The target is a STAS/SEC14 domain-containing protein from Myxococcota, possibly a single domain of it: MSECIFKWVKKDDLMVGVNTAGPIDDKTWAAFMEDFTAGDFSYYIGGTLGILEVSPVQRRQAAVALREHSMGLVVITDDVLVRGVVTAVSWLGAKVRSFAWKDFDRAMDHINIVDRKQEVTEILDRLRAECLAELEAQREERRRSLHG

The starting binder is a nanobody (VHH): QVQLQESGGGLVQAGGSLRLSCAASGRTSSIVVVGWFRKAPGKEREFVAAIVLGSGTTYYADSVKGRFAFSRDNAKNTVYLQMNSLKPEDTAVYYCVAVAATDDDYTLIGYKKYWGQGTQVTVSS

Predicted starting complex, target first:
């Protein structure tokens, strides 16, 4: 069972996060939604390593929150399927854009936060490294379980 | 919810062409992206190509750009991948994948991947 690893920070008017692919547990999702809805953020900047799978309840919580908050979404990903979904959603009128990880500078220019590029880069790099390390730990734990 | 059937694989000489088909059934109106991945023995599954159905936007892996192209038949709920100038390195099982919304509210989240069973492509030198 590949469970989504999702880590985020709040920084002034930005929320910055990184997620891996897979289903997200209710406790983690609830914590994220609490932070997401408690602030008055201009943008969520999300690095994603794959499609985040949500339950119907989780999805409804996100839909309500997005409707109630005038927040733009920036998705940083090399996952082409995720880029495709963002394109489809943007085509339907949602305030969202996606960029490859190599195009991060262009993503920051898009939302006009040039003075904060270094700060956001450092946050994303740290969160991405933490997610990848935890993902590898999950894979190692699974290997031990198969041998145990 | 969504079922995919690939076809069009086979054996072809290097330099030749094949056209893969991915026919969708079930809740086909919920599909927003169709893609192809391939798996060769001893290698990780890798991305080949994807198309966003609404906008027509396409993505291709660098290794297939200029050789592979999408087309579609909306009446048949079928997406085609034309593969030209095939190389032995293109030998793999090709899998169609569809990304579909889980309900009628098309948000950034709430999508699921559906995979076909795969079709073998073998390119002889």
């Amino acid at each position: 069972m590949s469970e989504c690893i999702f880590k985020w920070v709040k920084k002034d008017d930005l929320m910055v996060g990184v997620n891996t692919a897979g289903p997200i547990d209710d406790k983690t999702w609830a914590a994220f939604m609490e932070d997401f809805t408690a602030g008055d953020f201009s943008y969520y900047i999300g690095g994603t390593l794959g499609i985040l799978e949500v339950s119907p309840v989780q999805r409804r919580q996100a839909a309500v929150a997005l409707r109630e908050h005038s927040m733009g979404l920036v998705v940083i990903t090399d996952d082409v399927l995720v880029r495709g979904v963002v394109t489809a959603v943007s085509w339907l009128g949602a305030k969202v854009r996606s960029f490859a990880w190599k195009d991060f500078d262009r993503a920051m220019d898009h939302i006009n936060i040039v003075d904060r590029k270094q700060e956001v880069t450092e946050i994303l790099d740290r969160l991405r490294a933490e997610c990848l390390a935890e993902l590898e730990a999950q894979r190692e734990e699974r290997r031990r379980s198969l041998h145990g | 919810q969504v079922q995919l059937q690939e076809s069009g694989g086979g054996l072809v000489q290097a330099g030749g062409s094949l056209r893969l088909s991915c026919a969708a059934s079930g809740r086909t109106s919920s599909i927003v992206v169709v893609g192809w991945f391939r798996k060769a023995p001893g290698k990780e599954r890798e991305f080949v190509a994807a198309i966003v159905l609404g906008s027509g936007t396409t993505y291709y892996a660098d290794s297939v750009k200029g050789r592979f192209a999408f087309s579609r038949d909306n009446a048949k709920n079928t997406v085609y991948l034309q593969m030209n100038s095939l190389k032995p390195e293109d030998t793999a099982v090709y899998y169609c994948v569809a990304v579909a919304a889980t309900d009628d509210d098309y948000t950034l989240i709430g999508y699921k991947k559906y995979w076909g069973q795969g079709t073998q492509v073998t390119v002889s030198s």

The site is largely hydrophobic. A helical stretch of the target from Val80 to Leu92 supplies much of it, alongside helical Trp29, Ala62 and Ala63, strand residues Val75 and Val96, and loop residues Ile51 and Val54. Its charged groups include Arg59, Asp79 and Arg83. The nanobody meets this surface with all three CDR loops and the framework residues Phe37 and Phe47.

Numbering is sequential along each chain and follows no antibody scheme. All structures, and all verdicts on binding, come from computation rather than measurement. Each design mutates the working design, meaning the best binder so far, and is compared with it.

## Design 1: Y111L

With Y111L in CDR3, predicted affinity falls sharply. The binder's Tyr111 lies against target Val85 and Val89, whereas leucine keeps Val85 and trades Val89 for Ile51. New contacts from binder Thr107 and Gly110 do not compensate. The broad aromatic ring may cover this helix face better than a branched aliphatic group. The starting sequence remains the working design.

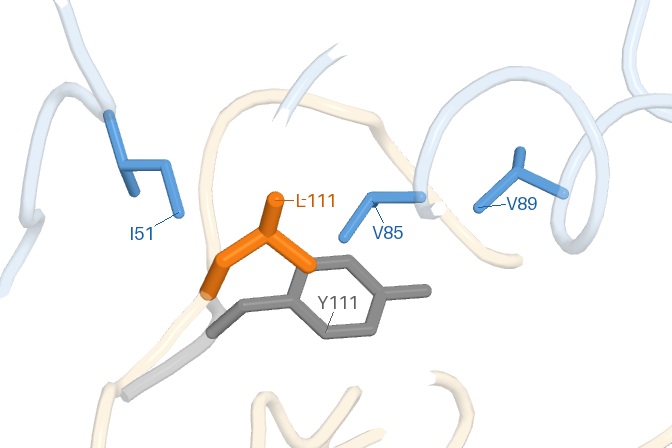
Y111L beside target Ile51, Val85 and Val89, with the old side chain gray, the new one orange and target residues blue. In every panel, a dashed line is a polar contact in that particular model; some don't hold up in repeat predictions, and the text doesn't count them.

## Design 2: Y59E/K113R

Y59E in CDR2 together with K113R in CDR3 gives a better predicted binder. Glu59 retains the tyrosine's contact with target Val80 and exchanges a hydrogen bond to Thr87 for a salt bridge to Arg83. Arg113, like the lysine, rests against target Ile51 and Leu81, but also pairs with Asp79. Charge complementarity plausibly explains the gain, although neither mutation can be credited separately. Both enter the working design.

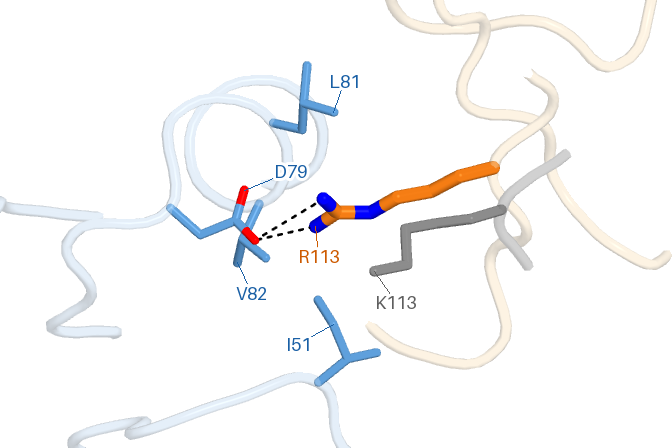
K113R near target Ile51, Asp79, Leu81 and Val82.

## Design 3: V99I

The CDR3 mutation V99I greatly reduces predicted binding. Valine and isoleucine both touch target Leu81 and Val85, and binder Leu108 even gains target Leu73. The contacts do not explain the loss, though there may be too little room for an extra carbon. Val99 stays.

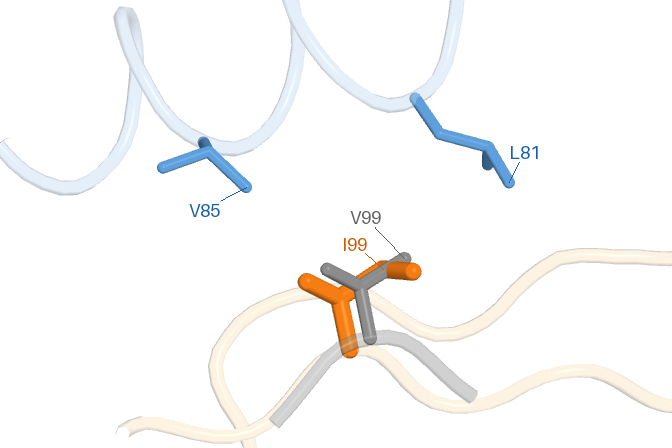
V99I with target Leu81 and Val85.

## Design 4: R113D

R113D ranks far worse. Arg113 offers a long aliphatic stem to target Ile51 and Leu81 and a positive tip to Asp79. The aspartate variant cannot be placed reliably on the target, so its contacts are unknown. A short, negative side chain would be expected to forfeit the packing and repel Asp79. The working design keeps arginine.

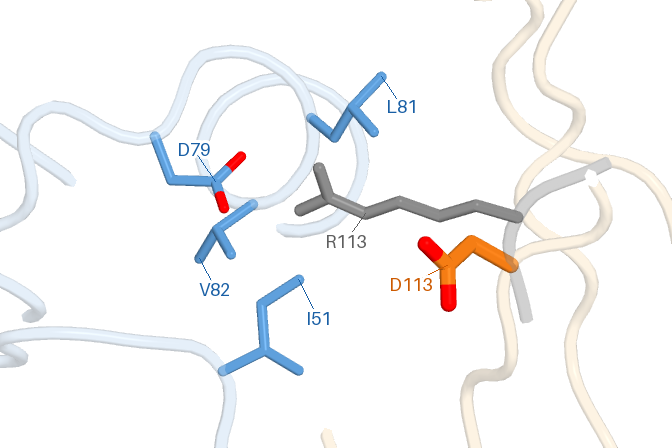
R113D shown with target Ile51, Asp79, Leu81 and Val82.

## Design 5: V97H/T107S

Predicted affinity decreases steeply with the CDR3 pair V97H/T107S. Beforehand, binder Val97 touches target Leu81, while Thr107 hydrogen-bonds to target Arg59 and contacts Ala63. Afterwards, the modelled binding arrangement is too uncertain to interpret. Histidine adds bulk and polarity at a hydrophobic contact and serine removes a methyl group, but this design cannot separate their effects. Neither is kept.

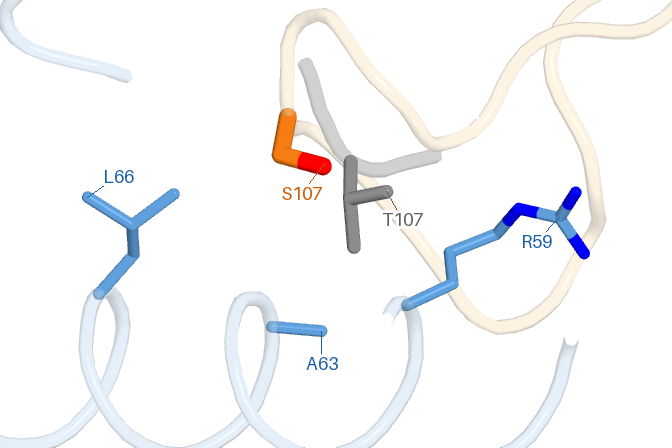
T107S, one mutation of the pair, near target Arg59, Ala63 and Leu66.

## Design 6: V52I

V52I in CDR2 makes a much poorer predicted binder. Either side chain sits against target Gly84, Thr87 and Ala88, but in the variant binder Tyr106 loses target Leu92. Glycine and alanine let a partner approach a helix closely, so a larger residue might push the nanobody outward, though the contacts leave the cause open. Val52 is retained.

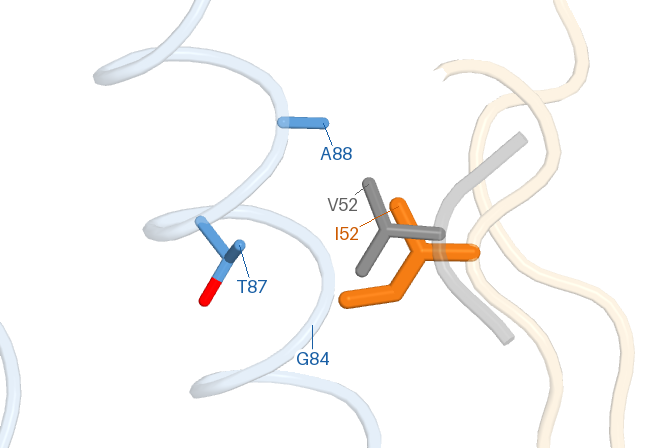
V52I facing target Gly84, Thr87 and Ala88.

## Design 7: I109L

Predicted affinity rises with I109L in CDR3. Leucine preserves the packing against target Trp29, Val54 and Arg59, without isoleucine's Ala62 contact or backbone hydrogen bond to Arg59. Nearby, binder Leu108 and Tyr111 gain target Val89, while Leu108 loses Val96 and Tyr106 loses Leu92. Moving the side-chain branch may let the loop settle differently, but this mixed exchange offers no clear cause. Leu109 joins the working design.

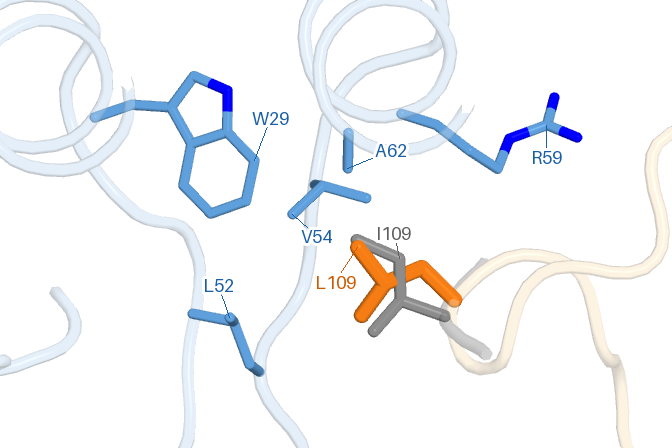
I109L among target Trp29, Leu52, Val54, Arg59 and Ala62.

## Design 8: R113N

With R113N, predicted binding is reduced. Arginine's salt bridge to target Asp79 disappears, and asparagine only grazes Ile51 and Leu81. The penalty is milder than for the similarly sized aspartate, suggesting that losing length and positive charge is costly and that adding negative charge costs more. Arg113 remains.

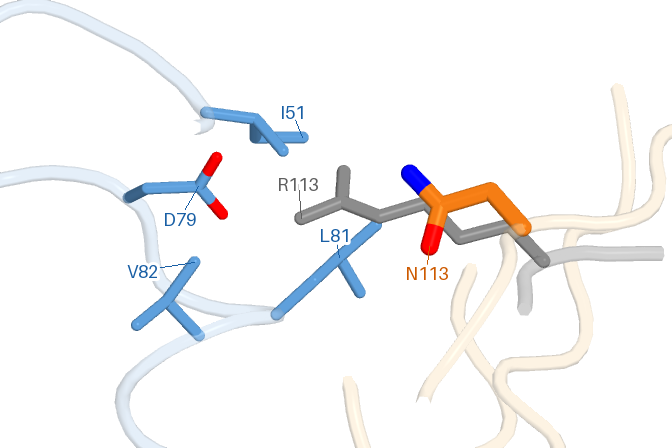
R113N beside target Ile51, Asp79, Leu81 and Val82.

## Design 9: Y106I

The CDR3 mutation Y106I ranks better. In the working design, Tyr106 merely brushes target Val89, whereas isoleucine settles against Leu92. Predicted binding improves even though binder Val32 loses target Ala88 and Tyr111 loses Val89. A compact hydrophobic group appears to suit this end of the helix better than a loosely engaged ring. Ile106 is carried forward.

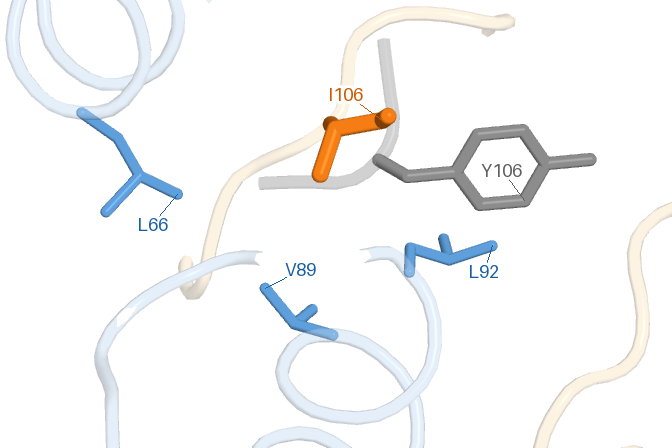
Y106I with target Leu66, Val89 and Leu92.

## Design 10: T107I

T107I causes a large fall in predicted affinity. Threonine nestles against target Arg59 and Ala63, but isoleucine leaves both and makes only marginal contact with Val89. Binder Asp103 also loses its salt bridge to Arg59 and Leu108 loses Val89, although Val32 regains Ala88. A larger side chain with no hydroxyl seems to disturb the loop around the target's arginine. Thr107 stays.

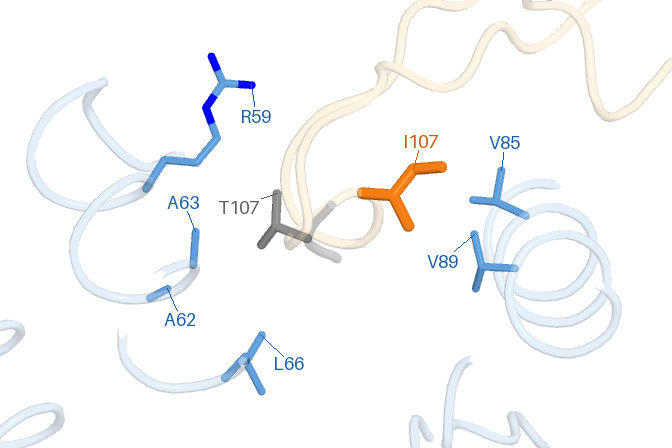
T107I near target Arg59, Ala62, Ala63, Leu66, Val85 and Val89.

## Design 11: G110S

G110S in CDR3 is a poorer predicted binder. Glycine's backbone hydrogen bond to target Arg59 gives way to simple packing by serine. Binder Thr107 also loses Arg59, and Leu109 loses target Trp29. Glycine tolerates backbone angles that strain other residues, which may be what positions its neighbours here. The mutation is dropped.

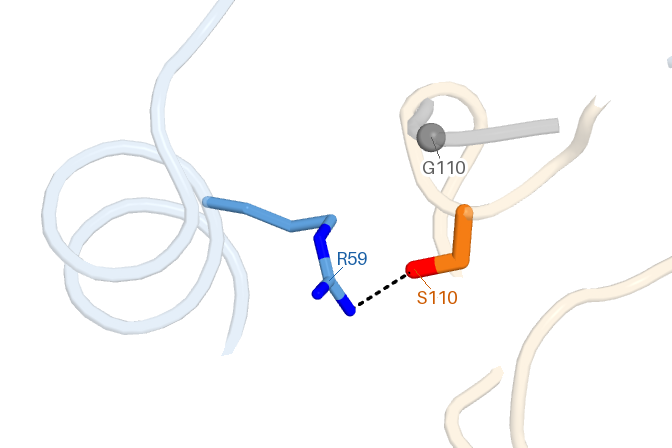
G110S at target Arg59, with the old binder superimposed on the new pose.

## Design 12: T107S

With T107S alone, predicted binding is essentially unchanged. Serine touches target Arg59 and Ala63 just as threonine does, so the methyl group seems dispensable. Set beside T107I, this suggests a preference for a small hydroxyl-bearing residue. It also points to V97H as the likelier problem in design 5, although the background has since changed. The working design keeps Thr107.

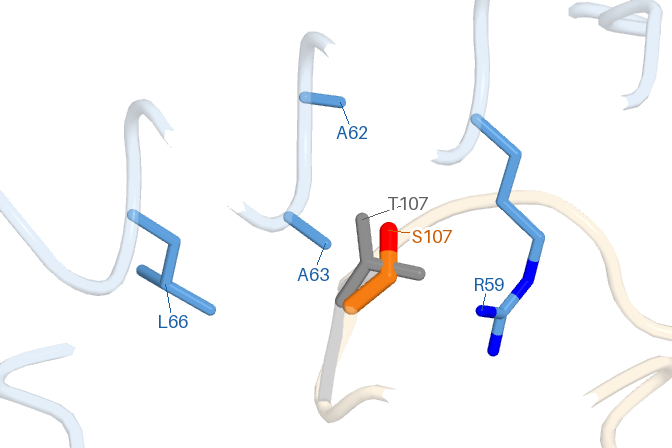
T107S beside target Arg59, Ala62, Ala63 and Leu66.

## Design 13: L109D

Predicted affinity decreases greatly with L109D. In the current model, Leu109 contacts target Trp29 and Val54 and makes a backbone hydrogen bond to Arg59. Aspartate keeps that bond and adds a salt bridge to Arg59, but abandons both hydrophobic partners. Binder Asp103 meanwhile loses its own bridge to Arg59. The mutation thus appears to sacrifice packing merely to relocate an ion pair, and it is not adopted.

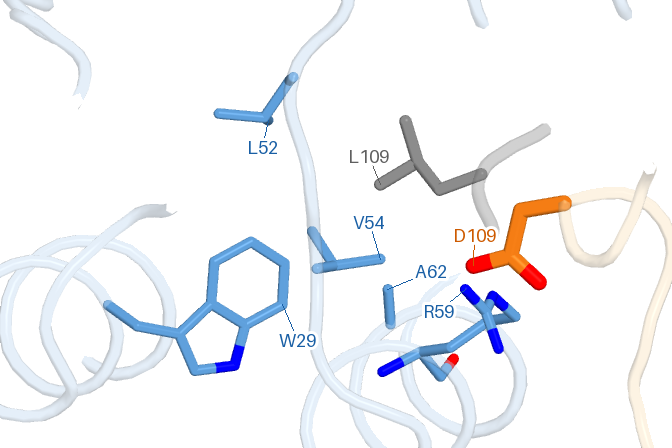
L109D among target Trp29, Leu52, Val54, Arg59 and Ala62.

## Design 14: V97L/L109F

V97L/L109F ranks much worse. Leu97 touches target Leu81 as valine does. Phe109 keeps target Trp29 and Val54 and extends to Leu52 and Ala62, but lacks the backbone hydrogen bond to Arg59. Binder Thr107 loses Arg59 too, and Leu108 loses Val89. Added bulk at either position could be displacing CDR3, so the blame cannot be assigned. Both mutations are discarded.

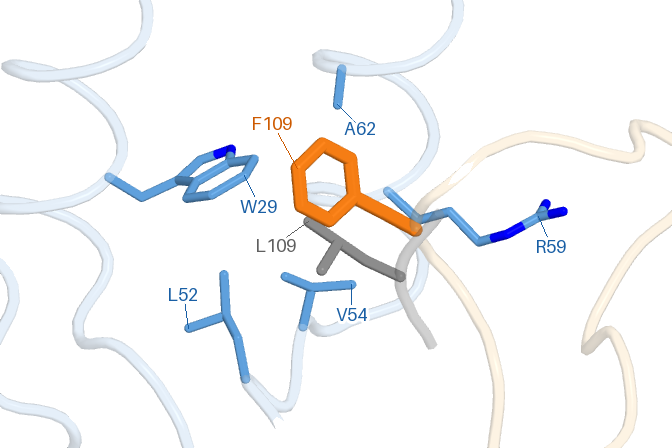
L109F, from the double mutant, with target Trp29, Leu52, Val54, Arg59 and Ala62.

## Design 15: R113D

R113D, now in a binder carrying Ile106 and Leu109, again greatly reduces predicted binding. Arginine contacts target Ile51, Leu81 and Asp79, while the aspartate variant once more yields no trustworthy placement. The mutations elsewhere in CDR3 apparently cannot offset a charge reversal beside Asp79. Arg113 is kept.

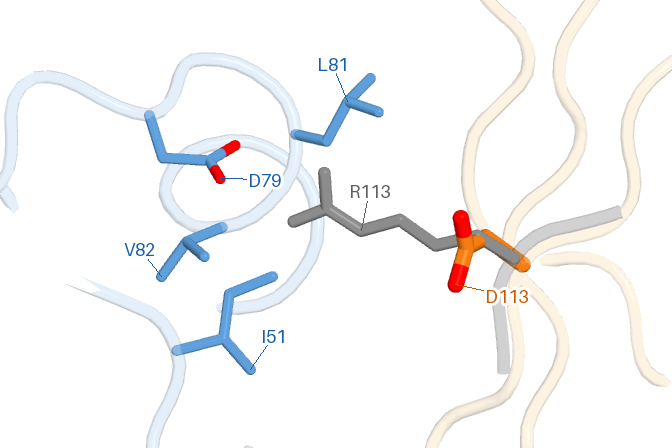
R113D near target Ile51, Asp79, Leu81 and Val82, with the variant superimposed on the earlier design's pose.

## Design 16: L109I

The reversion L109I leaves predicted affinity about the same. Isoleucine preserves the contacts with target Trp29 and Val54 and the backbone bond to Arg59, and adds Ala62. Leucine's advantage in design 7 therefore does not recur with Ile106 present, and may depend on context. Both isomers seem to fit this patch. The working design retains Leu109.

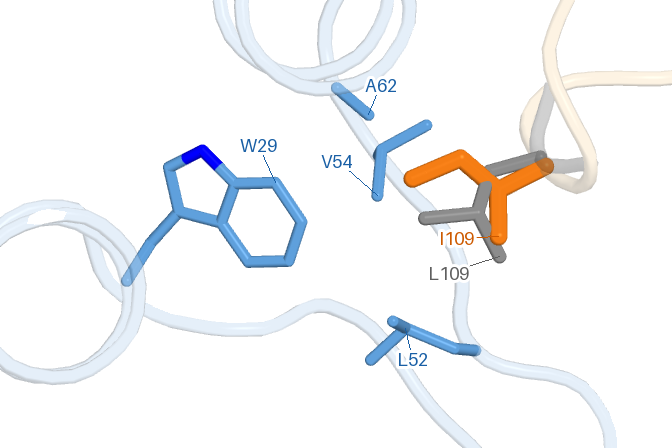
L109I against target Trp29, Leu52, Val54 and Ala62.

## Design 17: D105E/L109Y

Predicted affinity falls with the CDR3 pair D105E/L109Y. Asp105 makes a backbone hydrogen bond to target Arg59 and touches Ala63, whereas the longer glutamate only skims Arg59. Tyr109, like phenylalanine, spreads across target Trp29, Leu52, Val54 and Ala62 but loses the backbone bond to Arg59. A weaker hold on that arginine is a plausible cause, to which either mutation could contribute. Neither is carried forward.

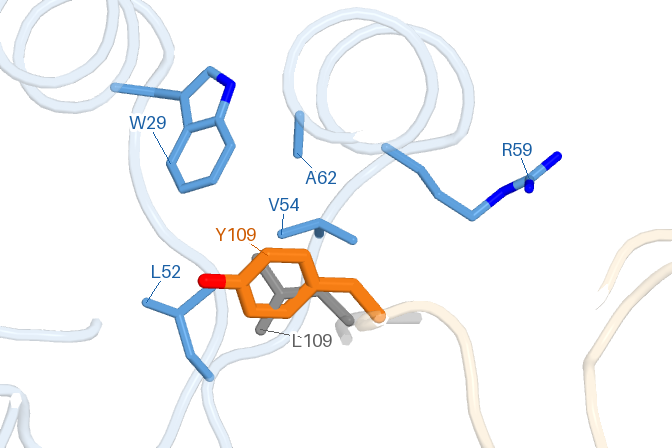
L109Y, one of the two mutations, beside target Trp29, Leu52, Val54, Arg59 and Ala62.

## Design 18: I106K/L108V

I106K/L108V is a far poorer predicted binder. Ile106 contacts target Leu92, and Leu108 reaches Val86, Val89 and Val96. Their replacements lose all of these, with lysine faintly touching target Glu53 and valine faintly touching Leu52. Binder Thr107 loses Arg59 and Leu109 loses Trp29, while Val32 regains Ala88. The loop seems to shift away from its hydrophobic seat, whether through the new charge, the shorter side chain or both. The working design is unchanged.

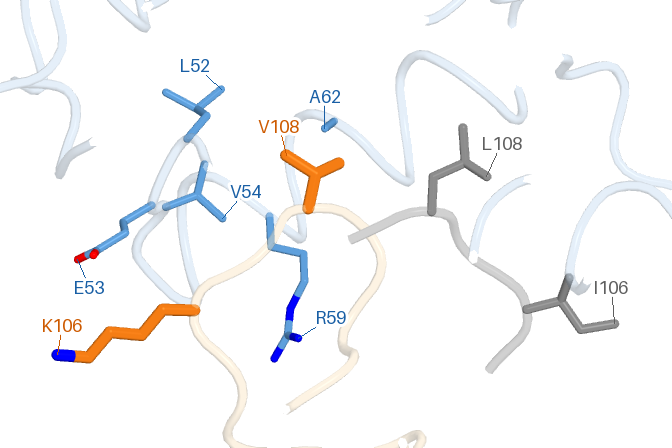
L108V and I106K near target Leu52, Glu53, Val54, Arg59 and Ala62, with the old binder superimposed on the new pose.

## What the predictions favor

The best binder overall is design 9, carrying Y59E/Y106I/I109L/K113R. It ranks far better than the start, and its interface is modelled with confidence.

Its sequence is: QVQLQESGGGLVQAGGSLRLSCAASGRTSSIVVVGWFRKAPGKEREFVAAIVLGSGTTEYADSVKGRFAFSRDNAKNTVYLQMNSLKPEDTAVYYCVAVAATDDDITLLGYKRYWGQGTQVTVSS

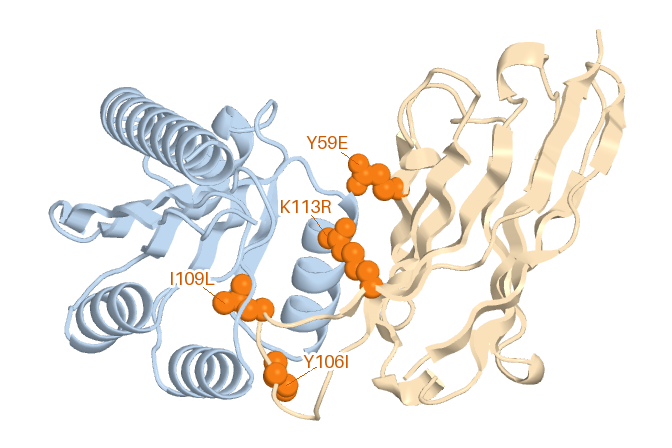
The final complex, with the target pale blue, the binder pale orange and side chains that differ from the start as orange spheres.

Along the target's Val80 to Leu92 helix, the predictions favor closely fitted hydrophobic residues: valines at binder positions 52, 97 and 99, isoleucine at 106, leucine at 108 and tyrosine at 111. Binder Val33, Phe37, Phe47 and Ser55 also line this helix but are untested. At position 109, leucine or isoleucine suits the target's Trp29 and Val54 patch.

Around target Arg59, the favored arrangement combines a salt bridge from binder Asp103, a hydrogen bond from Thr102, and backbone bonds from Asp105, Leu109 and Gly110, with a small threonine or serine at 107. At the start of the helix, binder Arg113 pairs with target Asp79 and binder Glu59 with target Arg83, although their benefit over the original residues is seen only jointly.

The predictions argue against enlarging binder Val52, Val99, Thr107 or Gly110, replacing Tyr111 with leucine, placing an acid at 109, or placing a short polar or acidic residue at 113. Larger residues at 97, aromatics at 109, glutamate at 105, lysine at 106 and valine at 108 are also suspect, but appear only in double mutants. Overall, this target is predicted to favor snug hydrophobic packing and matched charges that leave the CDR3 backbone in place around Arg59.